The starting design was a 74-residue helical minibinder that lay against its target, a DUF4440 domain-containing protein from Actinomycetes, mainly through helix 2. All structures and binding effects described here were computed, and none was measured.

Target: MQTPTMSTPRPSSPRPRLHQPDRDAQADEAVRQLVEHLQVGLDRGDADHYDRQFAADVLWGSPYGMTLTGFELLNSIHRAQLARPTVARSRYEPVQTLMPTPDVVITHVRRRALPDADGTEPTGFSEMAMYVLVRRDGQWWLAAGQNTPIANQP

Starting binder: MTTDELIEQLGEHGPEVTPFMVIEYVIVHKADFEADGVDLDDRDDLLYLLRRMAEATGGMTEEDVQEVADALQA

Predicted structure:
């Protein structure tokens, strides 16, 4: 078939399917490690634990629309934020994960605000986060995070 | 940016502004505040700045202001 003169070029390849089922165990473990650092860091008010996996040049989108770059800036912000005695309790809940290469994990993790200890409505906000982890020398590093405020959910 | 401009910009977010956001905002813009004459290590200067932010946004109580000041100076 001679290629006709077309006004619109055709795609050169189909859309790839990036999910590889044989990576699911690795992806789940990488996300579990990240969530452990975030959850325990939050629960203890420990910014160094919270930031344990942050790359030196991590790219971070705050829930307020600012782009923050670098572990040092973020750690200083997290130290101040977690020093507050009224820091709201939250639960980190993995939502969905994609491991498009052996060295990259992309995951959505919800941070759900929890009720205060006396059972009142949450005083903090919830957010959906997207995190990008990259593997280097056998270690998963946080390369990027983007946070989106969401309504609190029961 | 000047202090007045930064406070006005923060105020556009309205009463949804939280102590969490204010801590981030002060740290991110520390150099601008200091270049404009605010001494963030001086508690009276810091409290005056934070009270202006609370007034502009409607999002923080005086109790929140004191807690944020403590956190920023810890």
């Amino acid at each position: 078939m001679q290629t006709p003169t077309m006004s619109t070029p055709r795609p050169s390849s189909p859309r790839p399917r990036l999910h590889q089922p044989d990576r699911d165990a690795q992806a789940d473990e990488a996300v579990r490690q990240l969530v452990e650092h975030l959850q325990v860091g939050l629960d203890r008010g420990d910014a160094d634990h919270y930031d344990r996996q942050f790359a030196a040049d991590v790219l971070w989108g705050s829930p307020y629309g600012m782009t923050l770059t670098g572990f040092e800036l973020l750690n200083s912000i997290h130290r101040a934020q977690l020093a507050r005695p009224t820091v709201a309790r939250s639960r980190y809940e993995p939502v969905q994960t994609l491991m498009p290469t052996p060295d990259v994990v992309i995951t959505h993790v919800r941070r759900r605000a929890l009720p205060d200890a006396d059972g009142t409505e949450p005083t903090g906000f919830s957010e959906m986060a997207m995190y990008v982890l990259v593997r280097r020398d056998g270690q998963w590093w946080l390369a990027a995070g983007q946070n989106t405020p969401i309504a609190n959910q029961p | 940016m000047t202090t007045d401009e930064l406070i006005e910009q923060l105020g556009e977010h309205g009463p949804e502004v939280t102590p969490f956001m204010v801590i981030e905002y002060v740290i991110v813009h520390k150099a601008d505040f200091e270049a404009d004459g605010v001494d963030l290590d001086d508690r009276d200067d810091l409290l005056y700045l934070l009270r202006r932010m609370a007034e502009a946004t409607g999002g923080m109580t005086e109790e929140d202001v004191q807690e944020v000041a403590d956190a920023l100076q810890a």

Binder helix 2 spanned two neighbouring target surfaces: a largely nonpolar patch formed by Y64, M66 and L68, and a helix bearing I77, A80 and Q81. Binder E24 reached between them to hydrogen bond with target S62. From helix 4, binder E67 formed a salt bridge with R84 in a target loop. Below, mutated positions always belong to the binder, and the residues they contact belong to the target.

## Variant 1: I27M/A71H

I27 in helix 2 rested on target I77, while A71 in helix 4 grazed A80 and R84. Relative to the parent sequence, here the starting design, I27M/A71H greatly weakened the predicted association. No reliable pose emerged. Either the longer methionine or the bulkier histidine may have crowded the target helix.

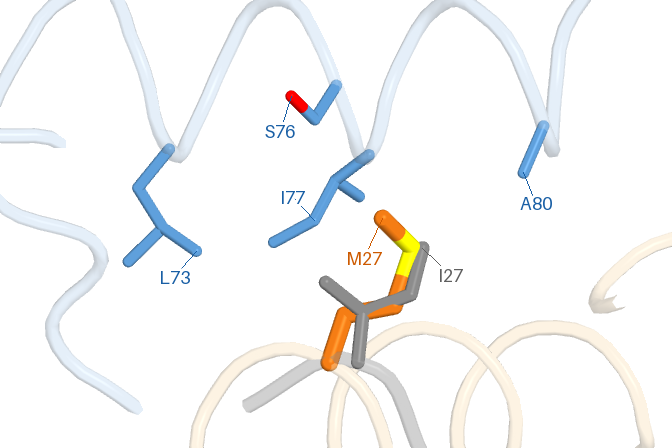
I27M near target L73, S76, I77 and A80, with the old side chain gray, the new one orange and target residues blue. Dashes in these pictures mark polar contacts in a single prediction; only those that persist from model to model count as bonds in the text.

## Variant 2: I23Y

I23 in helix 2 nestled against target A80, Q81 and R84. I23Y was predicted to impair binding severely. The binder could not be placed with confidence, suggesting that a space suited to isoleucine could not take an aromatic ring.

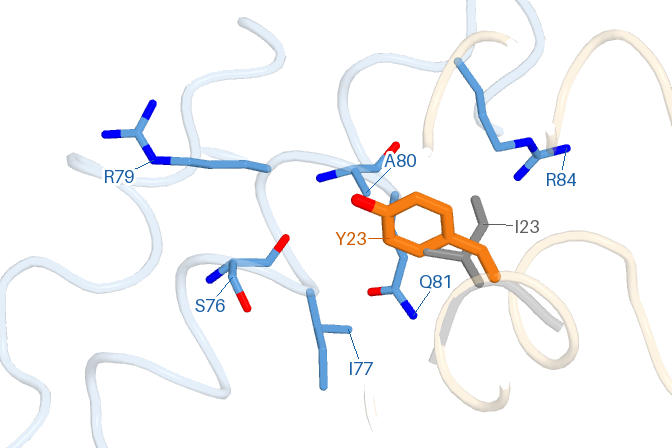
I23Y overlaid on the parent pose, near target A80, Q81 and R84.

## Variant 3: F20H/H29F/E67R

F20 met target Q81 through packing and a backbone hydrogen bond, H29 brushed M66, and E67 held R84, P85 and T86. The variant was expected to bind far less strongly. It had no dependable pose. An arginine facing target R84 could have turned attraction into repulsion, although the other mutations may have contributed.

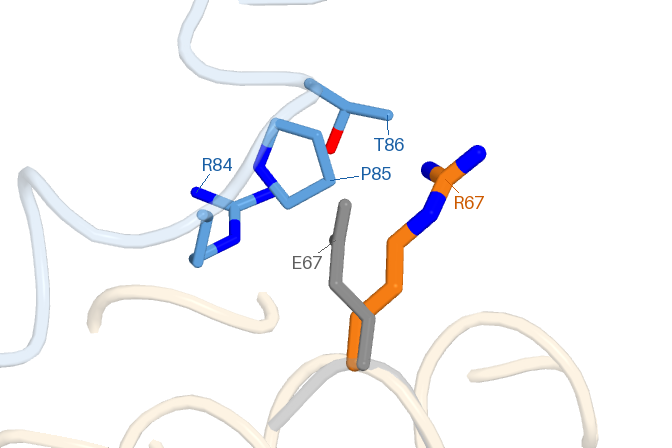
E67R overlaid on the parent pose, near target R84, P85 and T86.

## Variant 4: F20E/E24R

F20 lay against target Q81, while E24 bonded to S62 amid Y64, L68 and I77. In summary, F20E/E24R was a large predicted setback. The binder adopted a different pose, with neither new residue making steady contact. Arginine plausibly was too long, or unsuitably charged, for the glutamate's site, but its effect was not isolated.

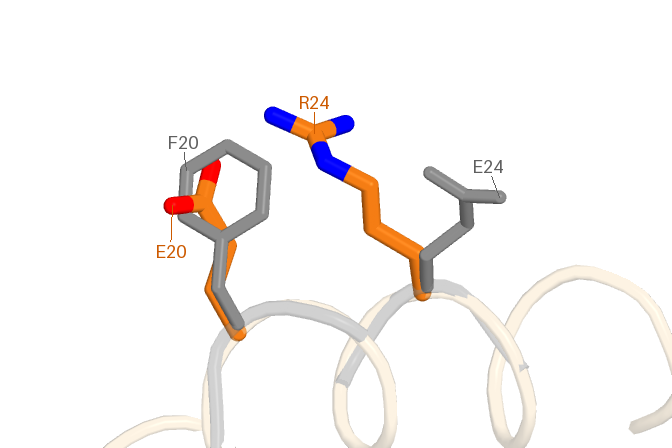
F20E/E24R with the parent overlaid on the variant's pose and no target residue close enough to draw.

## Variant 5: I23W

Tryptophan replaced the isoleucine lying against target A80, Q81 and R84. Compared with the parent sequence, its predicted binding was judged far worse. As with tyrosine, no convincing complex formed, which again pointed to limited room.

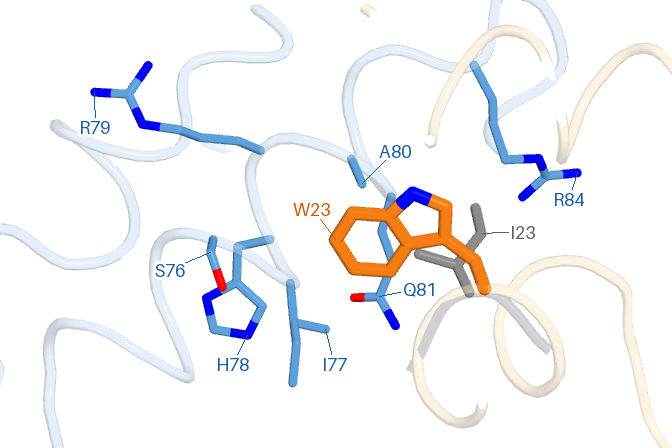
I23W overlaid on the parent pose, near target I77, A80, Q81 and R84.

## Variant 6: F20Y/E24L/I27F

These mutations altered the contacts of F20 with target Q81, E24 with S62 and its surroundings, and I27 with I77. The binder was expected to bind much less avidly than the parent sequence. Its placement was uncertain. Leucine could not supply glutamate's hydrogen bond, and the added bulk at 20 and 27 may also have interfered.

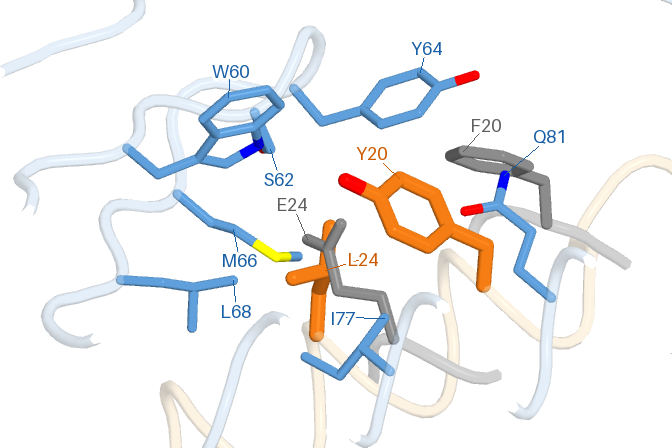
F20Y/E24L near target S62, Y64, L68, I77 and Q81.

## Variant 7: F20M/V28S

F20 leaned on target Q81, and V28, further along helix 2, covered M66 and L68. Relative to the parent sequence, F20M/V28S strengthened the modelled association. M20 kept the Q81 contacts and also reached R84, whereas S28 only skimmed M66, L68 and L73. Flexible methionine may have fitted better than the ring, though neither mutation was tried alone. Both were carried forward.

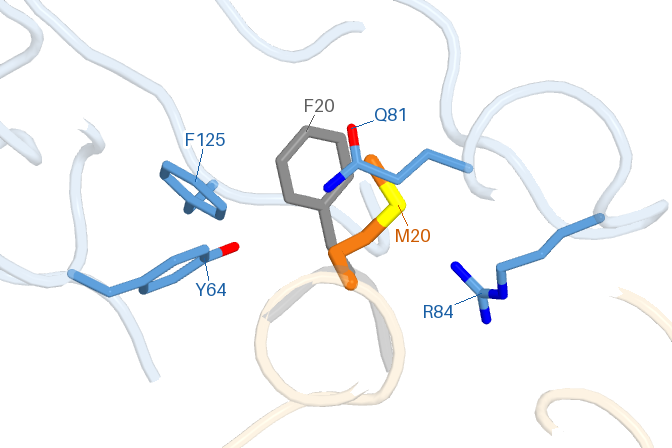
F20M near target Y64, Q81, R84 and F125.

## Variant 8: M20D

The newly installed M20 touched target Q81 and R84. M20D was predicted to improve binding. Aspartate preserved the packing and backbone hydrogen bond with Q81 and added a salt bridge to R84. Pairing with that positive charge probably explained the gain, and D20 entered the parent sequence.

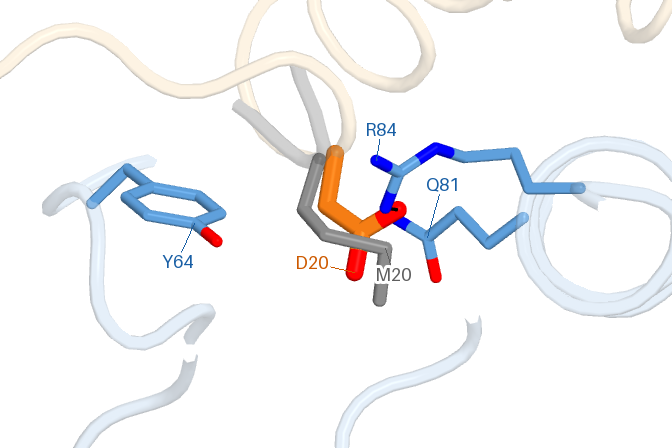
M20D near target Y64, Q81 and R84.

## Variant 9: D20P/E67D

D20 and E67 both formed salt bridges with target R84. The D20P/E67D variant was expected to bind less strongly. P20 still contacted Q81 and R84 but offered no charge, and the shorter D67 merely grazed T86. Losing both salt bridges was the likely cost.

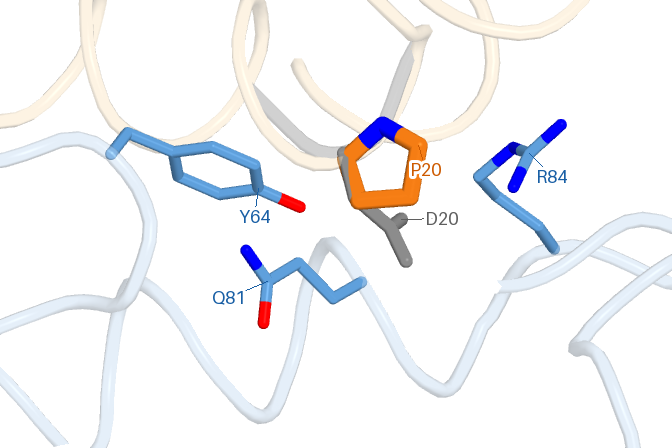
D20P near target Y64, Q81 and R84.

## Variant 10: D20T/E67Q

The same two acidic partners of target R84 became neutral polar residues. The computed result was a major setback. No trustworthy pose was found, consistent with hydrogen bonding groups being poor substitutes for negative charge around this arginine.

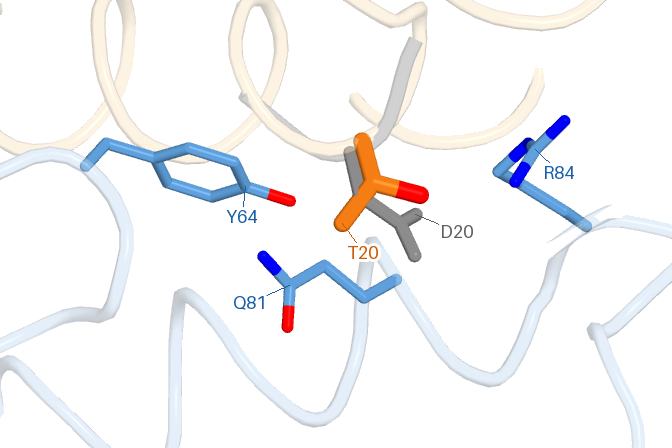
D20T overlaid on the parent pose, near target Y64, Q81 and R84.

## Variant 11: T18D/Y25F/A74Q

All three positions made only glancing contact in the parent sequence: loop residue T18 with target Y64, Y25 in helix 2 with M66, and terminal A74 with A83. In the computed comparison, the variant's binding was judged better. D18 lay against Y64 and hydrogen bonded to it, F25 settled onto M66, and Q74 brushed R79, A80 and A83. A good acceptor for the tyrosine hydroxyl and a less polar ring beside methionine could both have helped. All three mutations were kept.

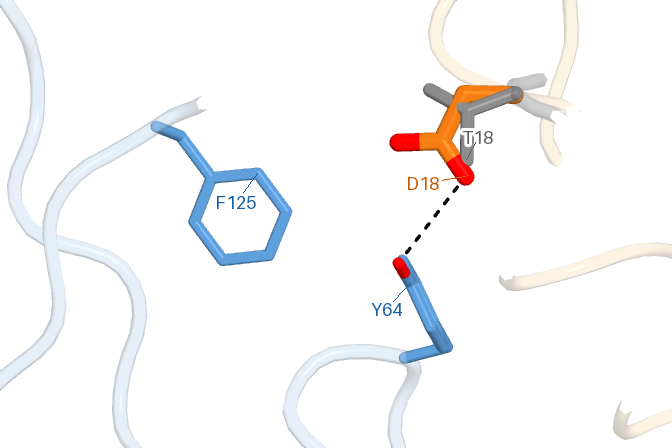
T18D near target Y64 and F125.

## Variant 12: A35E

A35, far along helix 2, had no lasting contact with the target. The binder with A35E was expected to bind about as avidly as the parent sequence. Glutamate found no partner either, presumably because it lay outside the interface, and it was not kept.

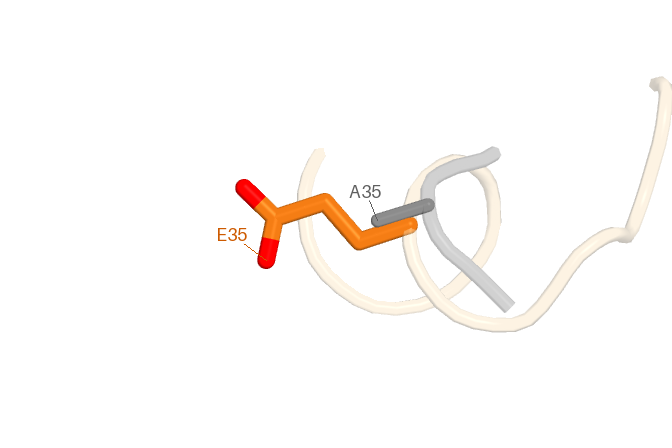
A35E, with no target residue close enough to draw.

## Variant 13: D18M/P19Y/D20R

D18 bonded to target Y64, P19 rested on R84, and D20 paired with that arginine. Relative to the parent sequence, these mutations sharply weakened the predicted association. M18 let go of Y64, and Y19 lay on Q81 and R84. R20 kept the Q81 contacts and gained a salt bridge to target E127, but approached the like charge of R111. Binder I23 also lost its packing on R84, and E67 on P85. The new ion pair apparently could not repay these losses.

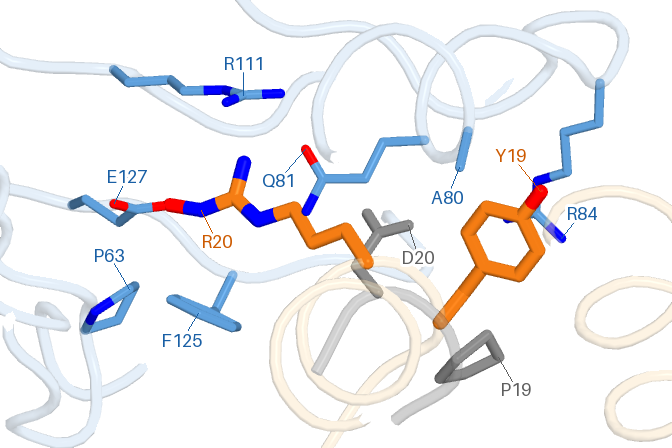
P19Y/D20R near target Q81, R84, R111 and E127.

## Variant 14: M21V/E24Q

M21 in helix 2 lay against target Y64, while E24 bonded to S62 among Y64, M66, L68 and I77. M21V/E24Q was predicted to impair binding greatly. The pose was unresolved. Glutamine is close to glutamate in size, so the charge may have mattered, but valine's shorter reach and lower helix propensity could equally have been responsible.

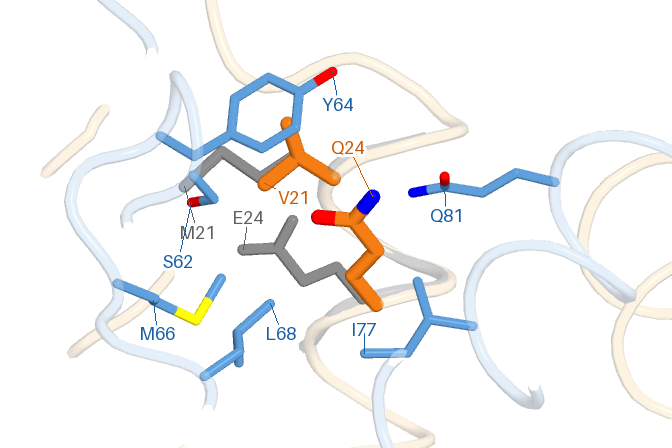
M21V/E24Q overlaid on the parent pose, near target S62, Y64, M66, L68 and I77.

## Variant 15: M21D/I23L

M21 covered target Y64, and I23 fitted against A80, Q81 and R84. The variant was expected to bind much less strongly. Both replacements kept those partners, and binder H13 gained contact with Y64. However, D18 lost its hydrogen bond to Y64, and E24 lost both its S62 bond and its Y64 packing. Another carboxylate between binder D18 and E24 may have disturbed both, though leucine's different shape could also have shifted the helix.

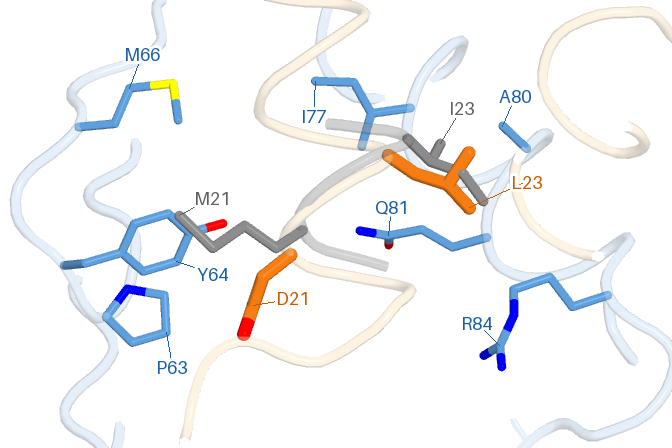
M21D/I23L near target Y64, A80, Q81 and R84.

## Variant 16: I23F/E24K

I23 sat against target A80, Q81 and R84, next to the bond from E24 to S62. I23F/E24K amounted to a large predicted setback. No reliable arrangement emerged. An aromatic at 23 and a positive charge at 24 both echoed earlier losses, and either might have sufficed.

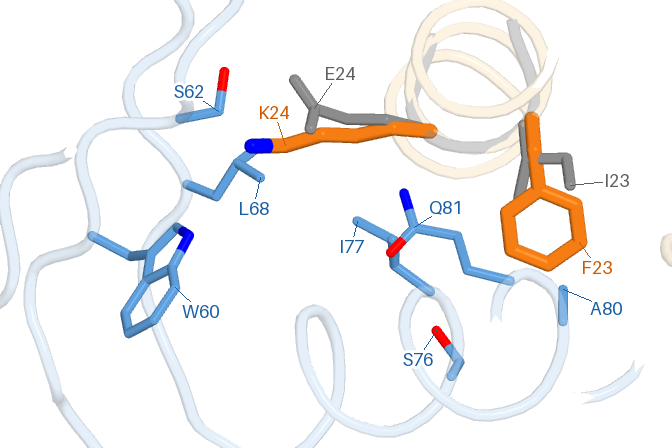
I23F/E24K overlaid on the parent pose, near target S62, L68, I77, A80 and Q81.

## Variant 17: A71D

A71 only lightly touched target A80 and R84. Set against the parent sequence, the modelled binding of A71D was judged far worse. D71 packed against R84 and formed a salt bridge with it, while binder E67 lost its packing there. The acids may have competed for one arginine, but the contacts did not explain so large a drop.

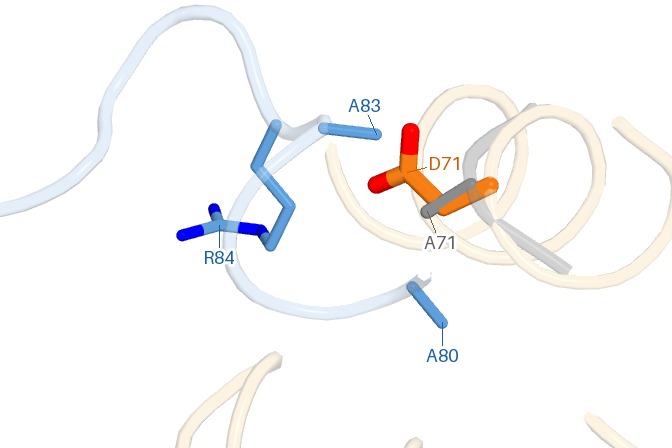
A71D near target A80, A83 and R84.

## Variant 18: A71P

Proline replaced the same alanine beside target A80 and R84. This binder was expected to bind about as avidly as the parent sequence. P71 rested on A80, and binder E67 again lost its R84 packing. That loss alone was therefore unlikely to explain A71D, leaving aspartate's charge as the likelier problem. Proline was not retained.

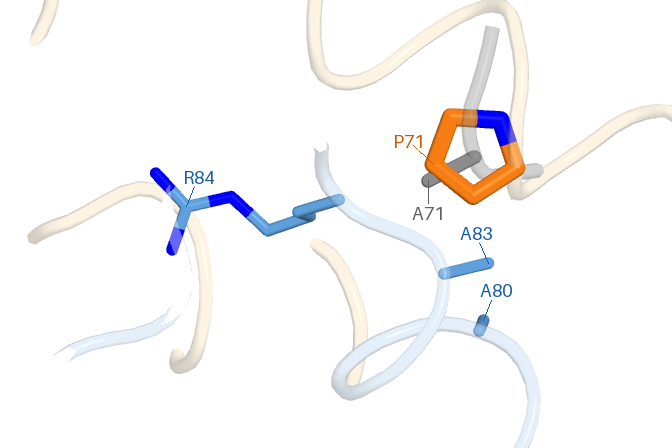
A71P near target A80, A83 and R84.

## Variant 19: P19Y/Q74N

P19 leaned on target R84, and Q74 skimmed R79, A80 and A83. Relative to the parent sequence, P19Y/Q74N weakened the computed association. Y19 still met R84, but N74 made no steady contact. Binder I23 and E67 lost their packing on R84, and E67 also on P85. The bulky ring may have displaced the arginine's other partners, although the shortened residue 74 could have contributed.

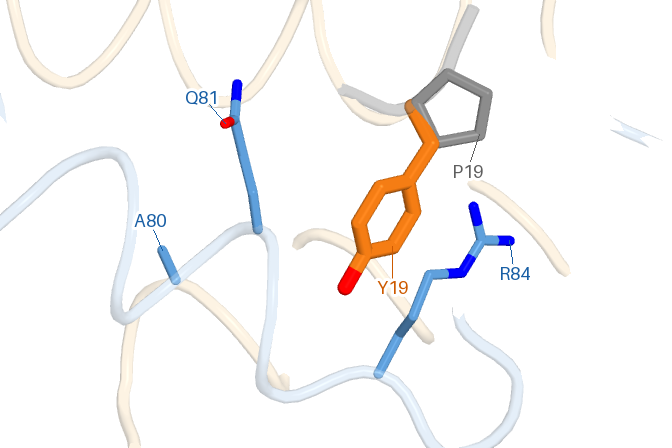
P19Y near target A80, Q81 and R84.

## The final design and what the predictions favored

The best design was variant 11, which differed from the start by T18D/F20D/Y25F/V28S/A74Q. Its predicted binding was far better than that of the starting design, and its interface was modelled with confidence.

Final binder: MTTDELIEQLGEHGPEVDPDMVIEFVISHKADFEADGVDLDDRDDLLYLLRRMAEATGGMTEEDVQEVADALQQ

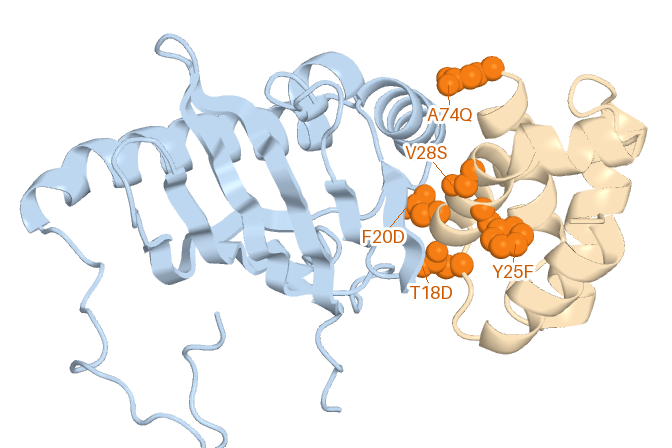
The whole final complex, with the target pale blue, the binder pale orange and side chains that differ from the start as orange spheres.

The predictions favored a binder that flanked target R84 with two acids, aspartate at 20 and glutamate at 67, while P19 and I23 packed around it. D20 had the clearest support, since it helped as a single mutation. Across the interface, they favored E24 bonding to target S62, an acceptor at 18 and methionine at 21 against Y64, phenylalanine at 25 on M66, and isoleucine at 27 on S76 and I77. Those preferences were less certain because they came from combined mutations.

The clearest things to avoid were aromatic rings at 23 and aspartate at 71. Every variant that replaced P19, M21, E24, I27 or E67 also lost predicted binding, though always alongside other mutations. A new salt bridge was not enough by itself: the favored designs added contacts while preserving the hydrogen bond to target S62 and the packing around R84.